Stepwise mutation of a minibinder against a Marispirochaeta aestuarii response regulator

The target was a response regulator from Marispirochaeta aestuarii, or possibly one domain of it.

Target sequence: MRKAIVCVDDEAILLMGMKAVLEWAFGERFIYRTVCNALEVSGLLEGLQEKGIEIALLVTDLNMPDMRGDVLLEKIWEQNFRIPAIVVTGEADLYQTKLLVKKGIVKAVIKKPWKNMDFISTLRLFLEE

Starting binder sequence: MTIEEIREILLRMIERLAENGKKFTEEDVELLEELEKESEDEYDLQTLIAILKSVAEEQKEQQ

Folding the sequences together gives this model.
């Protein structure tokens, strides 16, 4: 069964962009899901798990109005989801993300790209392209 | 250029990418760089531009 990649952000155009880029890079090798409300993520993950669909990667922003991404990642960790995560965020939230990196939850933090990691190359490292 | 105009341009670029591997031209890369300058205070747009620029670089390296 194909694994899922889940993208979480409150901005719809960014979700559309991330999904299109992931589909371009990885094709039909994965199932792609987008969530625009962080409060709905646990329900989506539970639904995928009930269908026997493994989640290969979670890509999330930290600055979301209903629930911050670092809070989200801690919540799903406490629910015993062991999903590697990549955080796409600005400079101010790096400390909270570092704690999650120590736990092995966050695998990479992607900042403004011309100063930081290549998005696609980073995902390939974790998705065994 | 307004933030809404920038969003519309980026949406059209996303749609072109979704059309099964459409390559970004040098003109597209120049446009992304201009949009980056025009949207410095727009965190989500900066992130999206970054992601699209990563695609352009990957496409270039695959040649």
């Amino acid at each position: 069964m194909r694994k899922a990649i889940v993208c979480v952000d409150d901005e719809a155009i960014l979700l559309m962009g991330m999904k299109a880029v992931l589909e371009w890079a990885f094709g039909e090798r994965f199932i792609y899901r987008t969530v625009c409300n962080a409060l709905e993520v646990s329900g989506l993950l539970e639904g995928l798990q009930e269908k026997g669909i493994e989640i290969a990667l979670l890509v999330t922003d930290l600055n979301m109005p209903d629930m911050r991404g670092d809070v989200l990642l801690e919540k799903i960790w406490e629910q015993n989801f062991r999903i590697p995560a990549i955080v796409v965020t600005g400079e101010a939230d790096l400390y909270q993300t570092k704690l999650l990196v120590k736990k092995g939850i966050v695998k990479a933090v992607i900042k403004k790209p011309w100063k930081n990691m290549d998005f696609i190359s980073t995902l390939r490292l974790f998705l065994e392209e | 250029m307004t933030i809404e105009e920038i969003r519309e341009i980026l949406l059209r670029m996303i749609e072109r990418l979704a059309e099964n591997g459409k390559k970004f031209t040098e003109e597209d890369v120049e446009l992304l760089e201009e949009l980056e300058k025009e949207s410095e205070d727009e965190y989500d747009l900066q992130t999206l531009i970054a992601i699209l620029k990563s695609v352009a670089e990957e496409q270039k390296e695959q040649q």

All structures and binding outcomes here were predicted by computation, and none was measured.

The first step made Tyr43Glu and Thr47Ser in helix 3 of the binder. Tyr43 had rested on target Gly90 and hydrogen-bonded to its backbone, while Thr47 had touched target Leu14. The pair gave a predicted gain and became the baseline, the design on which further mutations were made. Glu43 now lay against target Lys112 and Ser47 against target Trp114. An acid near the lysine or less bulk at position 47 may have helped.

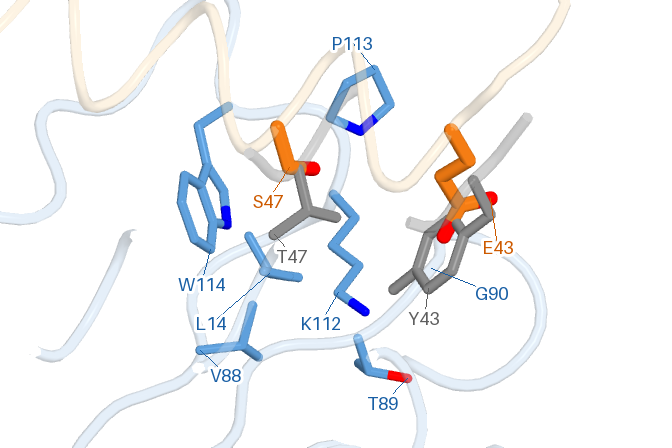
Tyr43Glu and Thr47Ser near target Leu14, Gly90, Lys112 and Trp114, with old side chains gray, new ones orange and target residues blue. These views use one predicted model apiece and draw its polar contacts as dashes; the text goes by what most predictions agree on, which may be fewer bonds.

Leu10Asn and Ile14Ala followed in helix 1, where Leu10 had grazed target Ile13 and Ile14 had covered target Met16 and Gly17. The predicted loss was large, and the baseline stood. No reliable bound arrangement emerged. Removing two bulky nonpolar side chains may have weakened both the interface and the binder's own core.

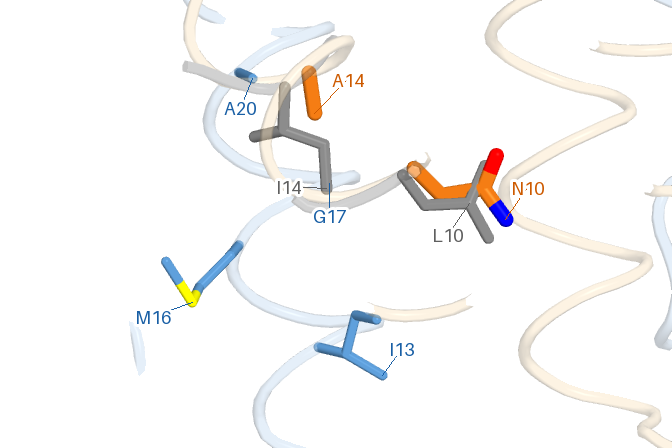
Leu10Asn and Ile14Ala beside target Ile13, Met16 and Gly17.

Next came Glu43Ile and Asp44Asn. Glu43 had touched target Lys112; Asp44 had formed a salt bridge with that lysine and touched target Leu14, but sat close to the target acids Asp9 and Glu11. A predicted gain made this the new baseline. Ile43 still met the lysine, and Asn44 hydrogen-bonded to it. The neutral amide plausibly relieved charge repulsion while preserving a polar link, although it was not tested alone.

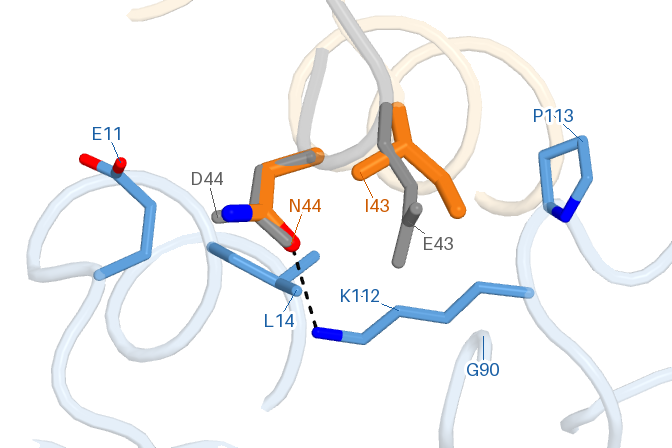
Glu43Ile and Asp44Asn with target Glu11, Leu14 and Lys112.

Gln46Met and Leu48Ser changed helix 3 residues that had contacted target Pro113 and Ile13, respectively. They were discarded after a large predicted loss. Met46 kept the proline contact, whereas Ser48 only brushed target Ile13 and Leu14. A small polar side chain probably covered this nonpolar patch poorly.

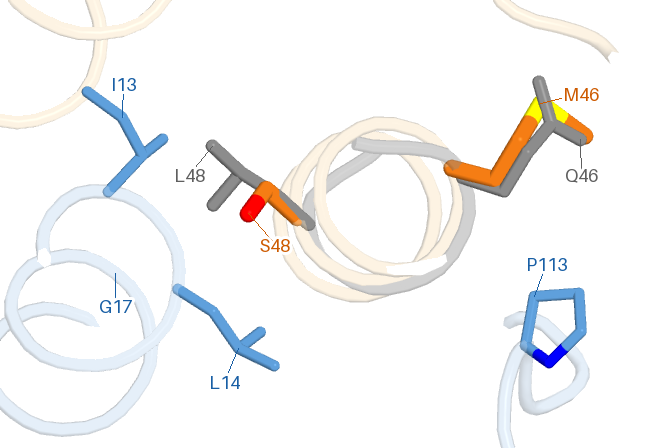
Gln46Met and Leu48Ser near target Ile13, Leu14 and Pro113.

The fifth step combined Leu45Ile with Ile51Leu. Leu45 had scarcely reached target Ile13, while Ile51 had nestled among target Met18, Val21, Trp114 and Phe119. Predicted binding was essentially unchanged, so the baseline was retained. Ile45 made no consistent target contact, and Leu51 kept the same partners, suggesting that this hydrophobic pocket accepted either branching pattern.

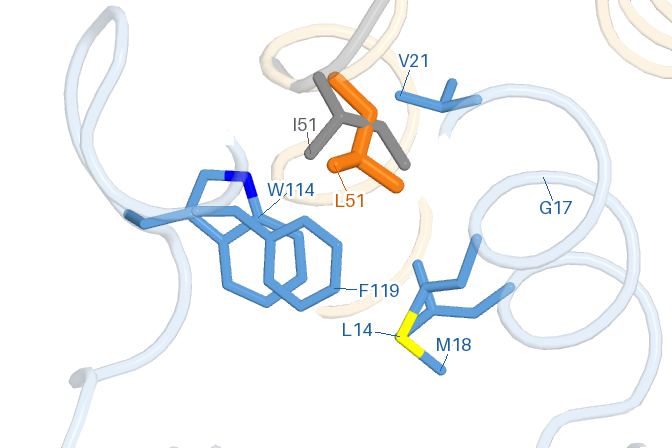
Ile51Leu among target Met18, Val21, Trp114 and Phe119.

Leu11Val and Val55Tyr were then tried, where Leu11 had touched target Met16 and Val55 had met target Val21 and Trp24. The prediction showed neither clear gain nor loss, and neither mutation was kept. Val11 added target Ile13 and Tyr55 added target Ala25 and Ile120, but binder Ile14 and Leu17 lost some contacts. The ring's wider reach may have been offset by looser packing along helix 1.

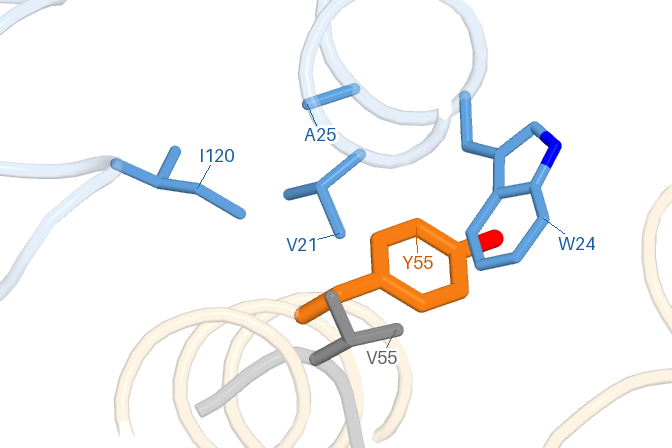
Val55Tyr with target Val21, Trp24, Ala25 and Ile120.

Leu48Tyr and Ile51Lys replaced the leucine on target Ile13 and the isoleucine in the hydrophobic pocket. A large predicted loss left the baseline in place. The binder could not be positioned with confidence. Burying a lysine's charge is usually costly, and the tyrosine may also have been too bulky.

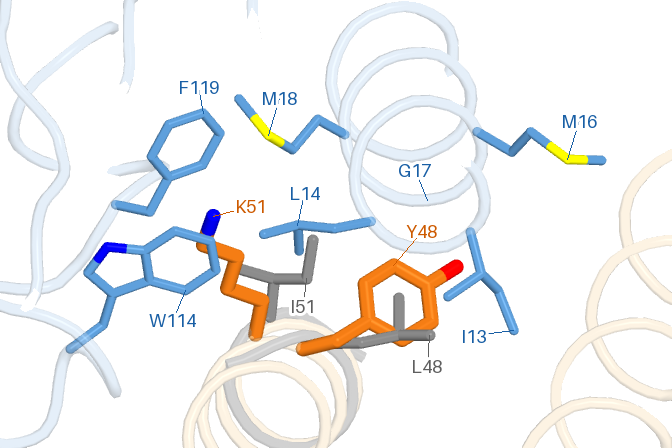
Leu48Tyr and Ile51Lys, laid onto the baseline pose, near target Ile13, Met18, Trp114 and Phe119.

Toward the end of helix 3, the eighth step introduced Glu58Asp and Gln59Met. Both original residues had leaned on target Trp24, and Glu58 had formed a salt bridge with target Arg124. The variant showed a predicted loss and was dropped. Both replacements still touched the tryptophan, but the salt bridge disappeared, probably because aspartate was too short to reach.

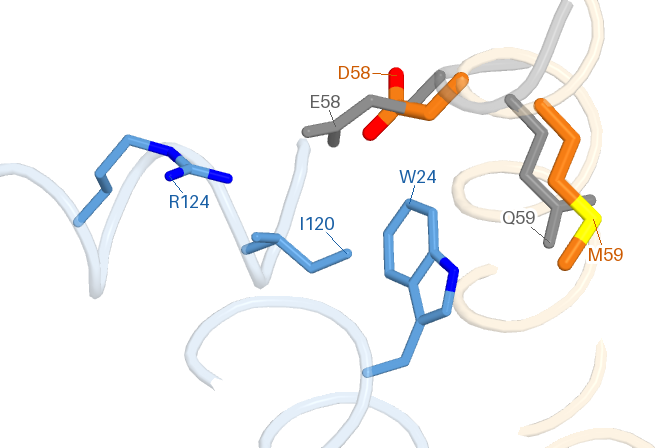
Glu58Asp and Gln59Met beside target Trp24 and Arg124.

Ile43Trp and Ser47Asn came next. Ile43 had contacted target Lys112, and Ser47 had sat against target Leu14, Pro113 and Trp114. This brought a large predicted loss and was not adopted. Trp43 shifted to the proline, while Asn47 exchanged the proline for the lysine; binder Asn44, Gln46 and Ser54 also lost contacts. The larger side chains may have crowded the target loop and displaced the helix.

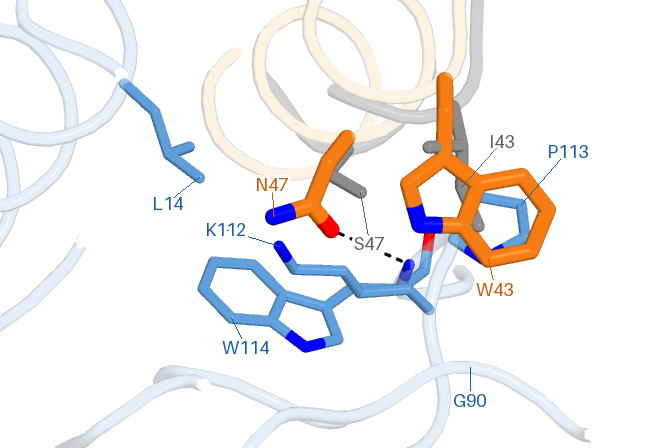
Ile43Trp and Ser47Asn near target Leu14, Lys112, Pro113 and Trp114.

The tenth step paired Leu48Lys, at the contact with target Ile13, and Val55Leu, at the contact with target Val21 and Trp24. It was set aside with a large predicted loss. No dependable complex was obtained. Since position 55 had accommodated tyrosine, a charge at the nonpolar position 48 seemed the likelier cause.

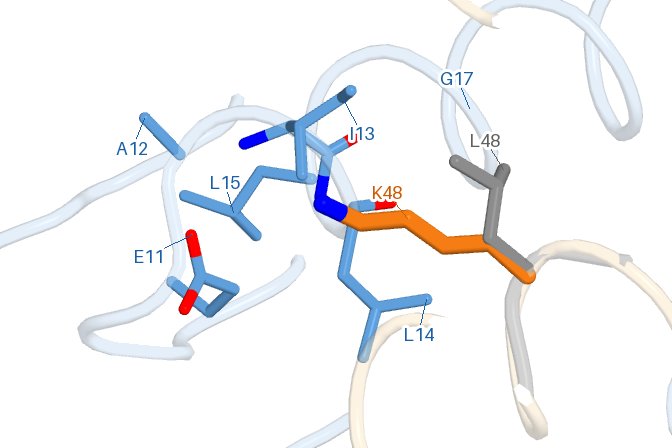
Leu48Lys, superimposed on the baseline pose, near target Ile13, Leu14 and Gly17.

Leu52Asn and Val55Glu altered a leucine that had only skimmed target Val21 and the valine that had rested on target Val21 and Trp24. The result was a large predicted loss, and the baseline held. The binder's placement was uncertain. Glutamate was probably ill suited to that nonpolar surface, and Asn52 may have disturbed the binder's own packing.

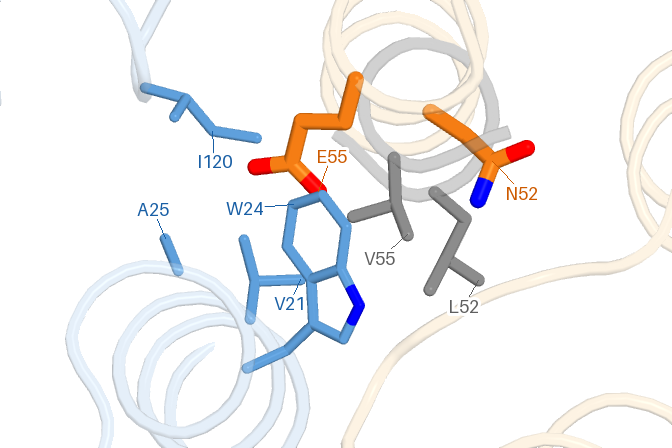
Leu52Asn and Val55Glu, laid onto the baseline pose, beside target Val21 and Trp24.

Arg7Glu in helix 1 was combined with Ile51Thr. Arg7 had formed a salt bridge with target Glu11 and touched target Ile13, while Ile51 had occupied the pocket. A predicted loss followed, and both mutations were discarded. Glu7 now faced a like charge. Thr51 hydrogen-bonded to target Trp114 and touched target Val21 and Ile120, but no longer reached target Met18 or Phe119. Repulsion, poorer pocket filling or both could have been responsible.

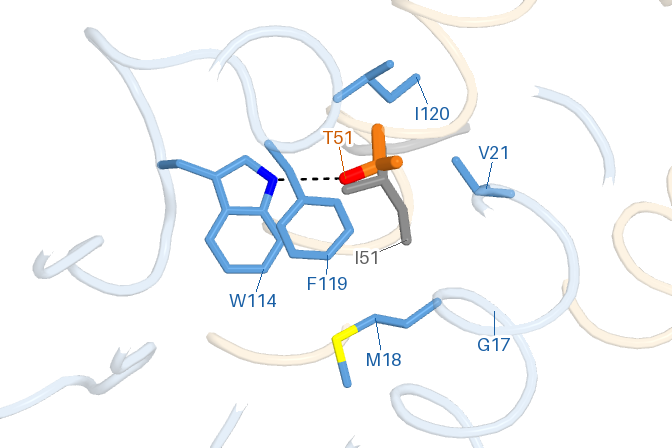
Ile51Thr among target Met18, Val21, Trp114, Phe119 and Ile120.

The thirteenth step made Leu17Val and Ser47Val. Leu17, in helix 1, had spanned target Ala20, Val21 and Trp24, and Ser47 had adjoined target Leu14, Pro113 and Trp114. The pair produced a large predicted loss and was not kept. There was no trustworthy pose to inspect, but valine may have been too short at position 17 and too wide at position 47.

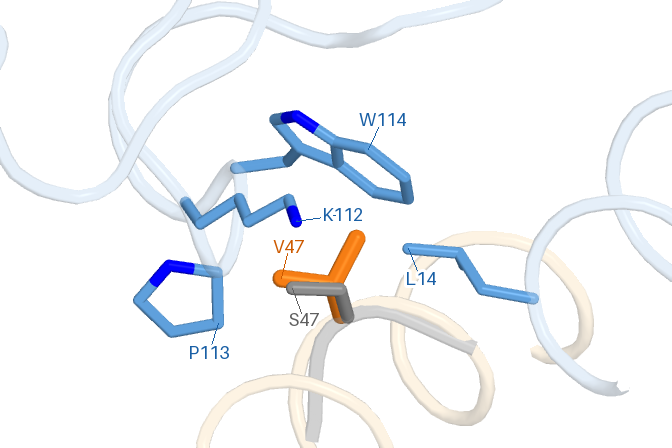
Ser47Val, overlaid on the baseline pose, with target Leu14, Pro113 and Trp114.

Ile51Met and Ser54Gly changed the pocket residue and a serine that had hydrogen-bonded to target Asp118. This step yielded a predicted gain and became the baseline. Met51 retained the pocket contacts and added target Gly17, while Gly54 gave up the hydrogen bond and lightly brushed target Asn116, Met117 and Ile120. Binder Ala50 and Lys53 now met target Trp114 and Asn116, respectively. Flexible methionine may have fitted the pocket better, or glycine may have let the helix settle closer.

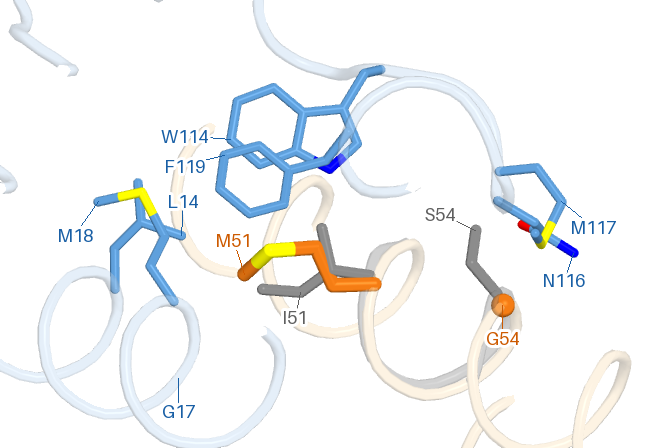
Ile51Met and Ser54Gly near target Gly17, Met18, Trp114, Asn116 and Phe119.

Leu48Glu and Lys53Arg were then made at the contacts with target Ile13 and Asn116, respectively. The baseline stayed, as the predicted loss was large. No convincing binding mode was found. Because arginine preserved the charge at position 53, suspicion fell on position 48, where serine, tyrosine and lysine had also accompanied large losses.

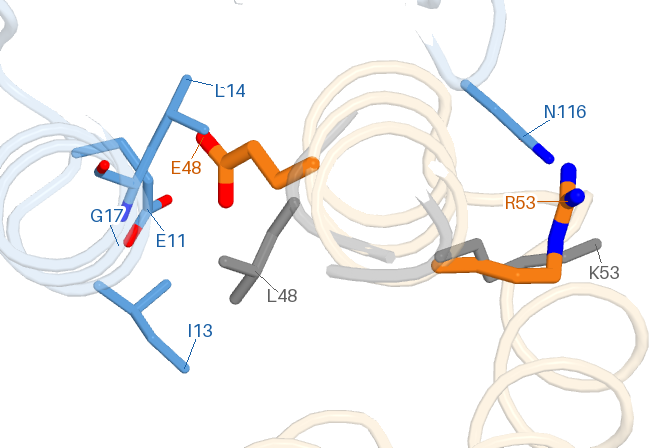
Leu48Glu and Lys53Arg, laid onto the baseline pose, near target Glu11, Ile13 and Asn116.

The sixteenth step combined Leu17Val with Met51Leu. Leu17 had touched target Ala20, Val21 and Trp24, and Met51 had extended across the pocket to target Gly17. The variant registered a predicted loss and was dropped. Val17 no longer reached the tryptophan, nor Leu51 the glycine, so reduced reach at either site could have contributed.

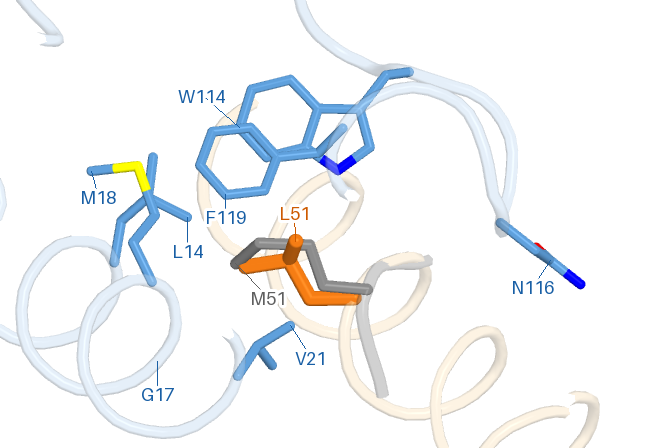
Met51Leu among target Gly17, Met18, Val21, Trp114 and Phe119.

Leu10Ser and Ser47Val followed. Leu10 had made only glancing contact with target Ile13, whereas Ser47 had lain against target Trp114 and formed a backbone hydrogen bond to it. A large predicted loss ruled the pair out. Ser10 remained marginal to the interface, and Val47 touched target Leu14 and Trp114 without the hydrogen bond. Binder Met51 lost target Val21, and binder Lys53 and Glu57 lost interactions with target Asn116. A branched residue at 47 may have shifted the helix, though Ser10 could also have weakened the fold.

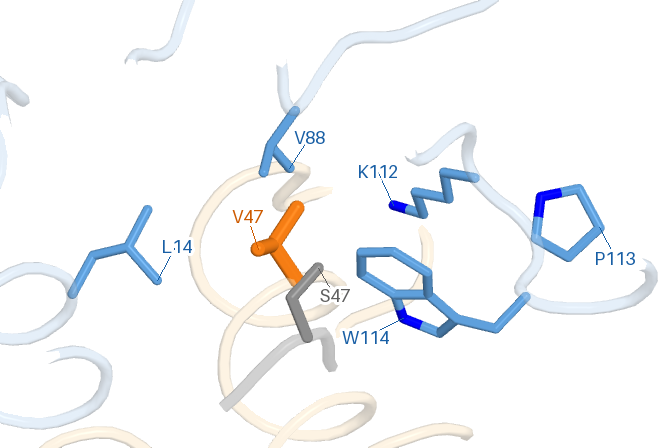
Ser47Val beside target Leu14, Pro113 and Trp114.

Ala18Phe and Met51Ile enlarged a helix 1 residue that had just reached target Ala20 and restored isoleucine to the pocket. This gave a large predicted loss, and neither was carried forward. Phe18 contacted target Ala20 and Glu23, but binder Leu17 lost target Val21 and Trp24, and Ile51 lacked the contact with target Gly17. As isoleucine had served in earlier baselines, the ring may have added to the loss by propping helix 1 away.

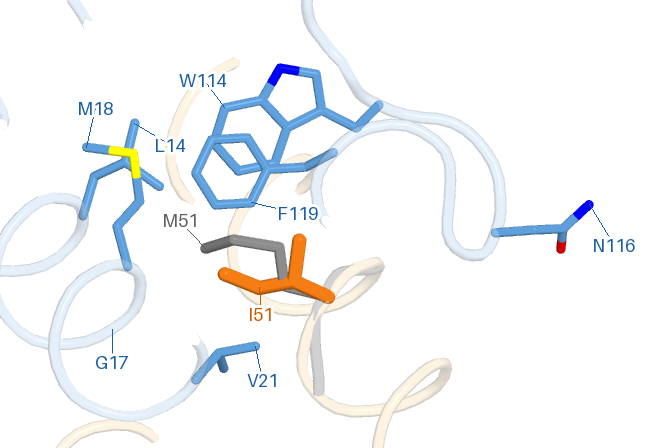
Met51Ile with target Gly17, Met18, Val21, Trp114 and Phe119.

Arg7Lys and Glu58Arg replaced the salt-bridge partners of target Glu11 and Arg124, respectively. Predicted binding stayed about level, and the baseline was kept. Lys7 still touched target Ile13 but lost its bridge. Arg58 remained on target Trp24, paired with target Asp118 and hydrogen-bonded to target Ser121, although it lay near the like charge of target Arg124. The new interactions may have roughly balanced those lost.

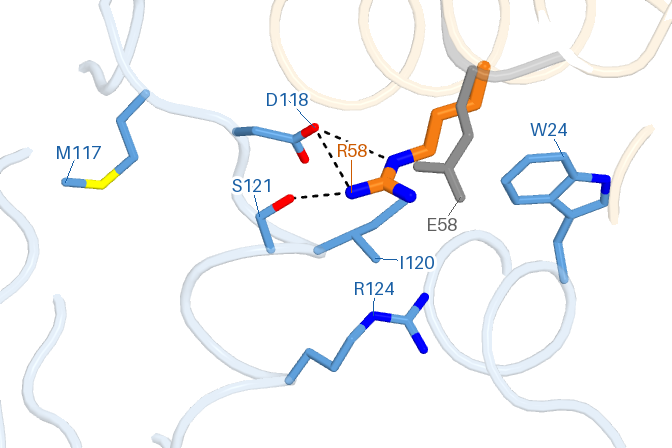
Glu58Arg near target Trp24, Asp118, Ser121 and Arg124.

The best design was the baseline from the fourteenth step, carrying Tyr43Ile, Asp44Asn, Thr47Ser, Ile51Met and Ser54Gly. It showed a large predicted gain over the start, with a confidently modelled interface.

Final binder sequence: MTIEEIREILLRMIERLAENGKKFTEEDVELLEELEKESEDEINLQSLIAMLKGVAEEQKEQQ

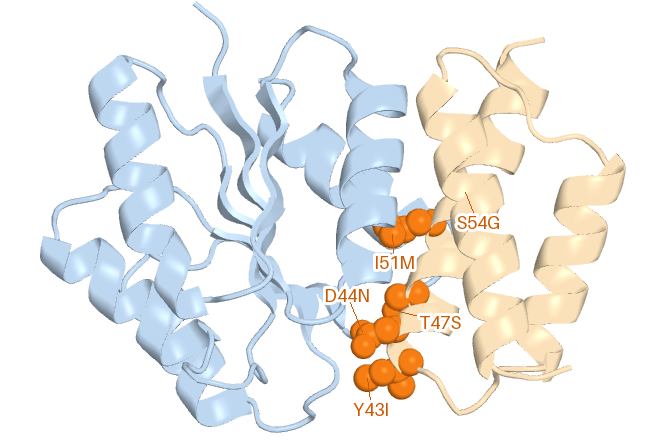
The final complex, with the target pale blue, the binder pale orange and side chains that differ from the start as orange spheres.

Overall, the predictions favored a nonpolar center on helix 3, although paired mutations left each residue's role an inference. That center comprised methionine at 51 in the pocket of target Met18, Val21, Trp114 and Phe119, leucine at 48 on target Ile13, and a hydrophobic residue at 55 by target Trp24. On helix 1, they favored keeping Ile14 and Leu17 against the target surface from Met16 to Trp24, along with binder Leu10. Along the target loop from Lys112 to Asn116, the preferred binder residues were isoleucine at 43, neutral asparagine at 44, and small residues at 47 and 54. Binder Arg7 and Glu58 supplied flanking salt bridges, though a different pairing was tolerated. The predictions disfavored polar or charged residues in the nonpolar center, extra bulk at 18, 47 or 48, shorter side chains at 17 or 58, and acids facing target Glu11.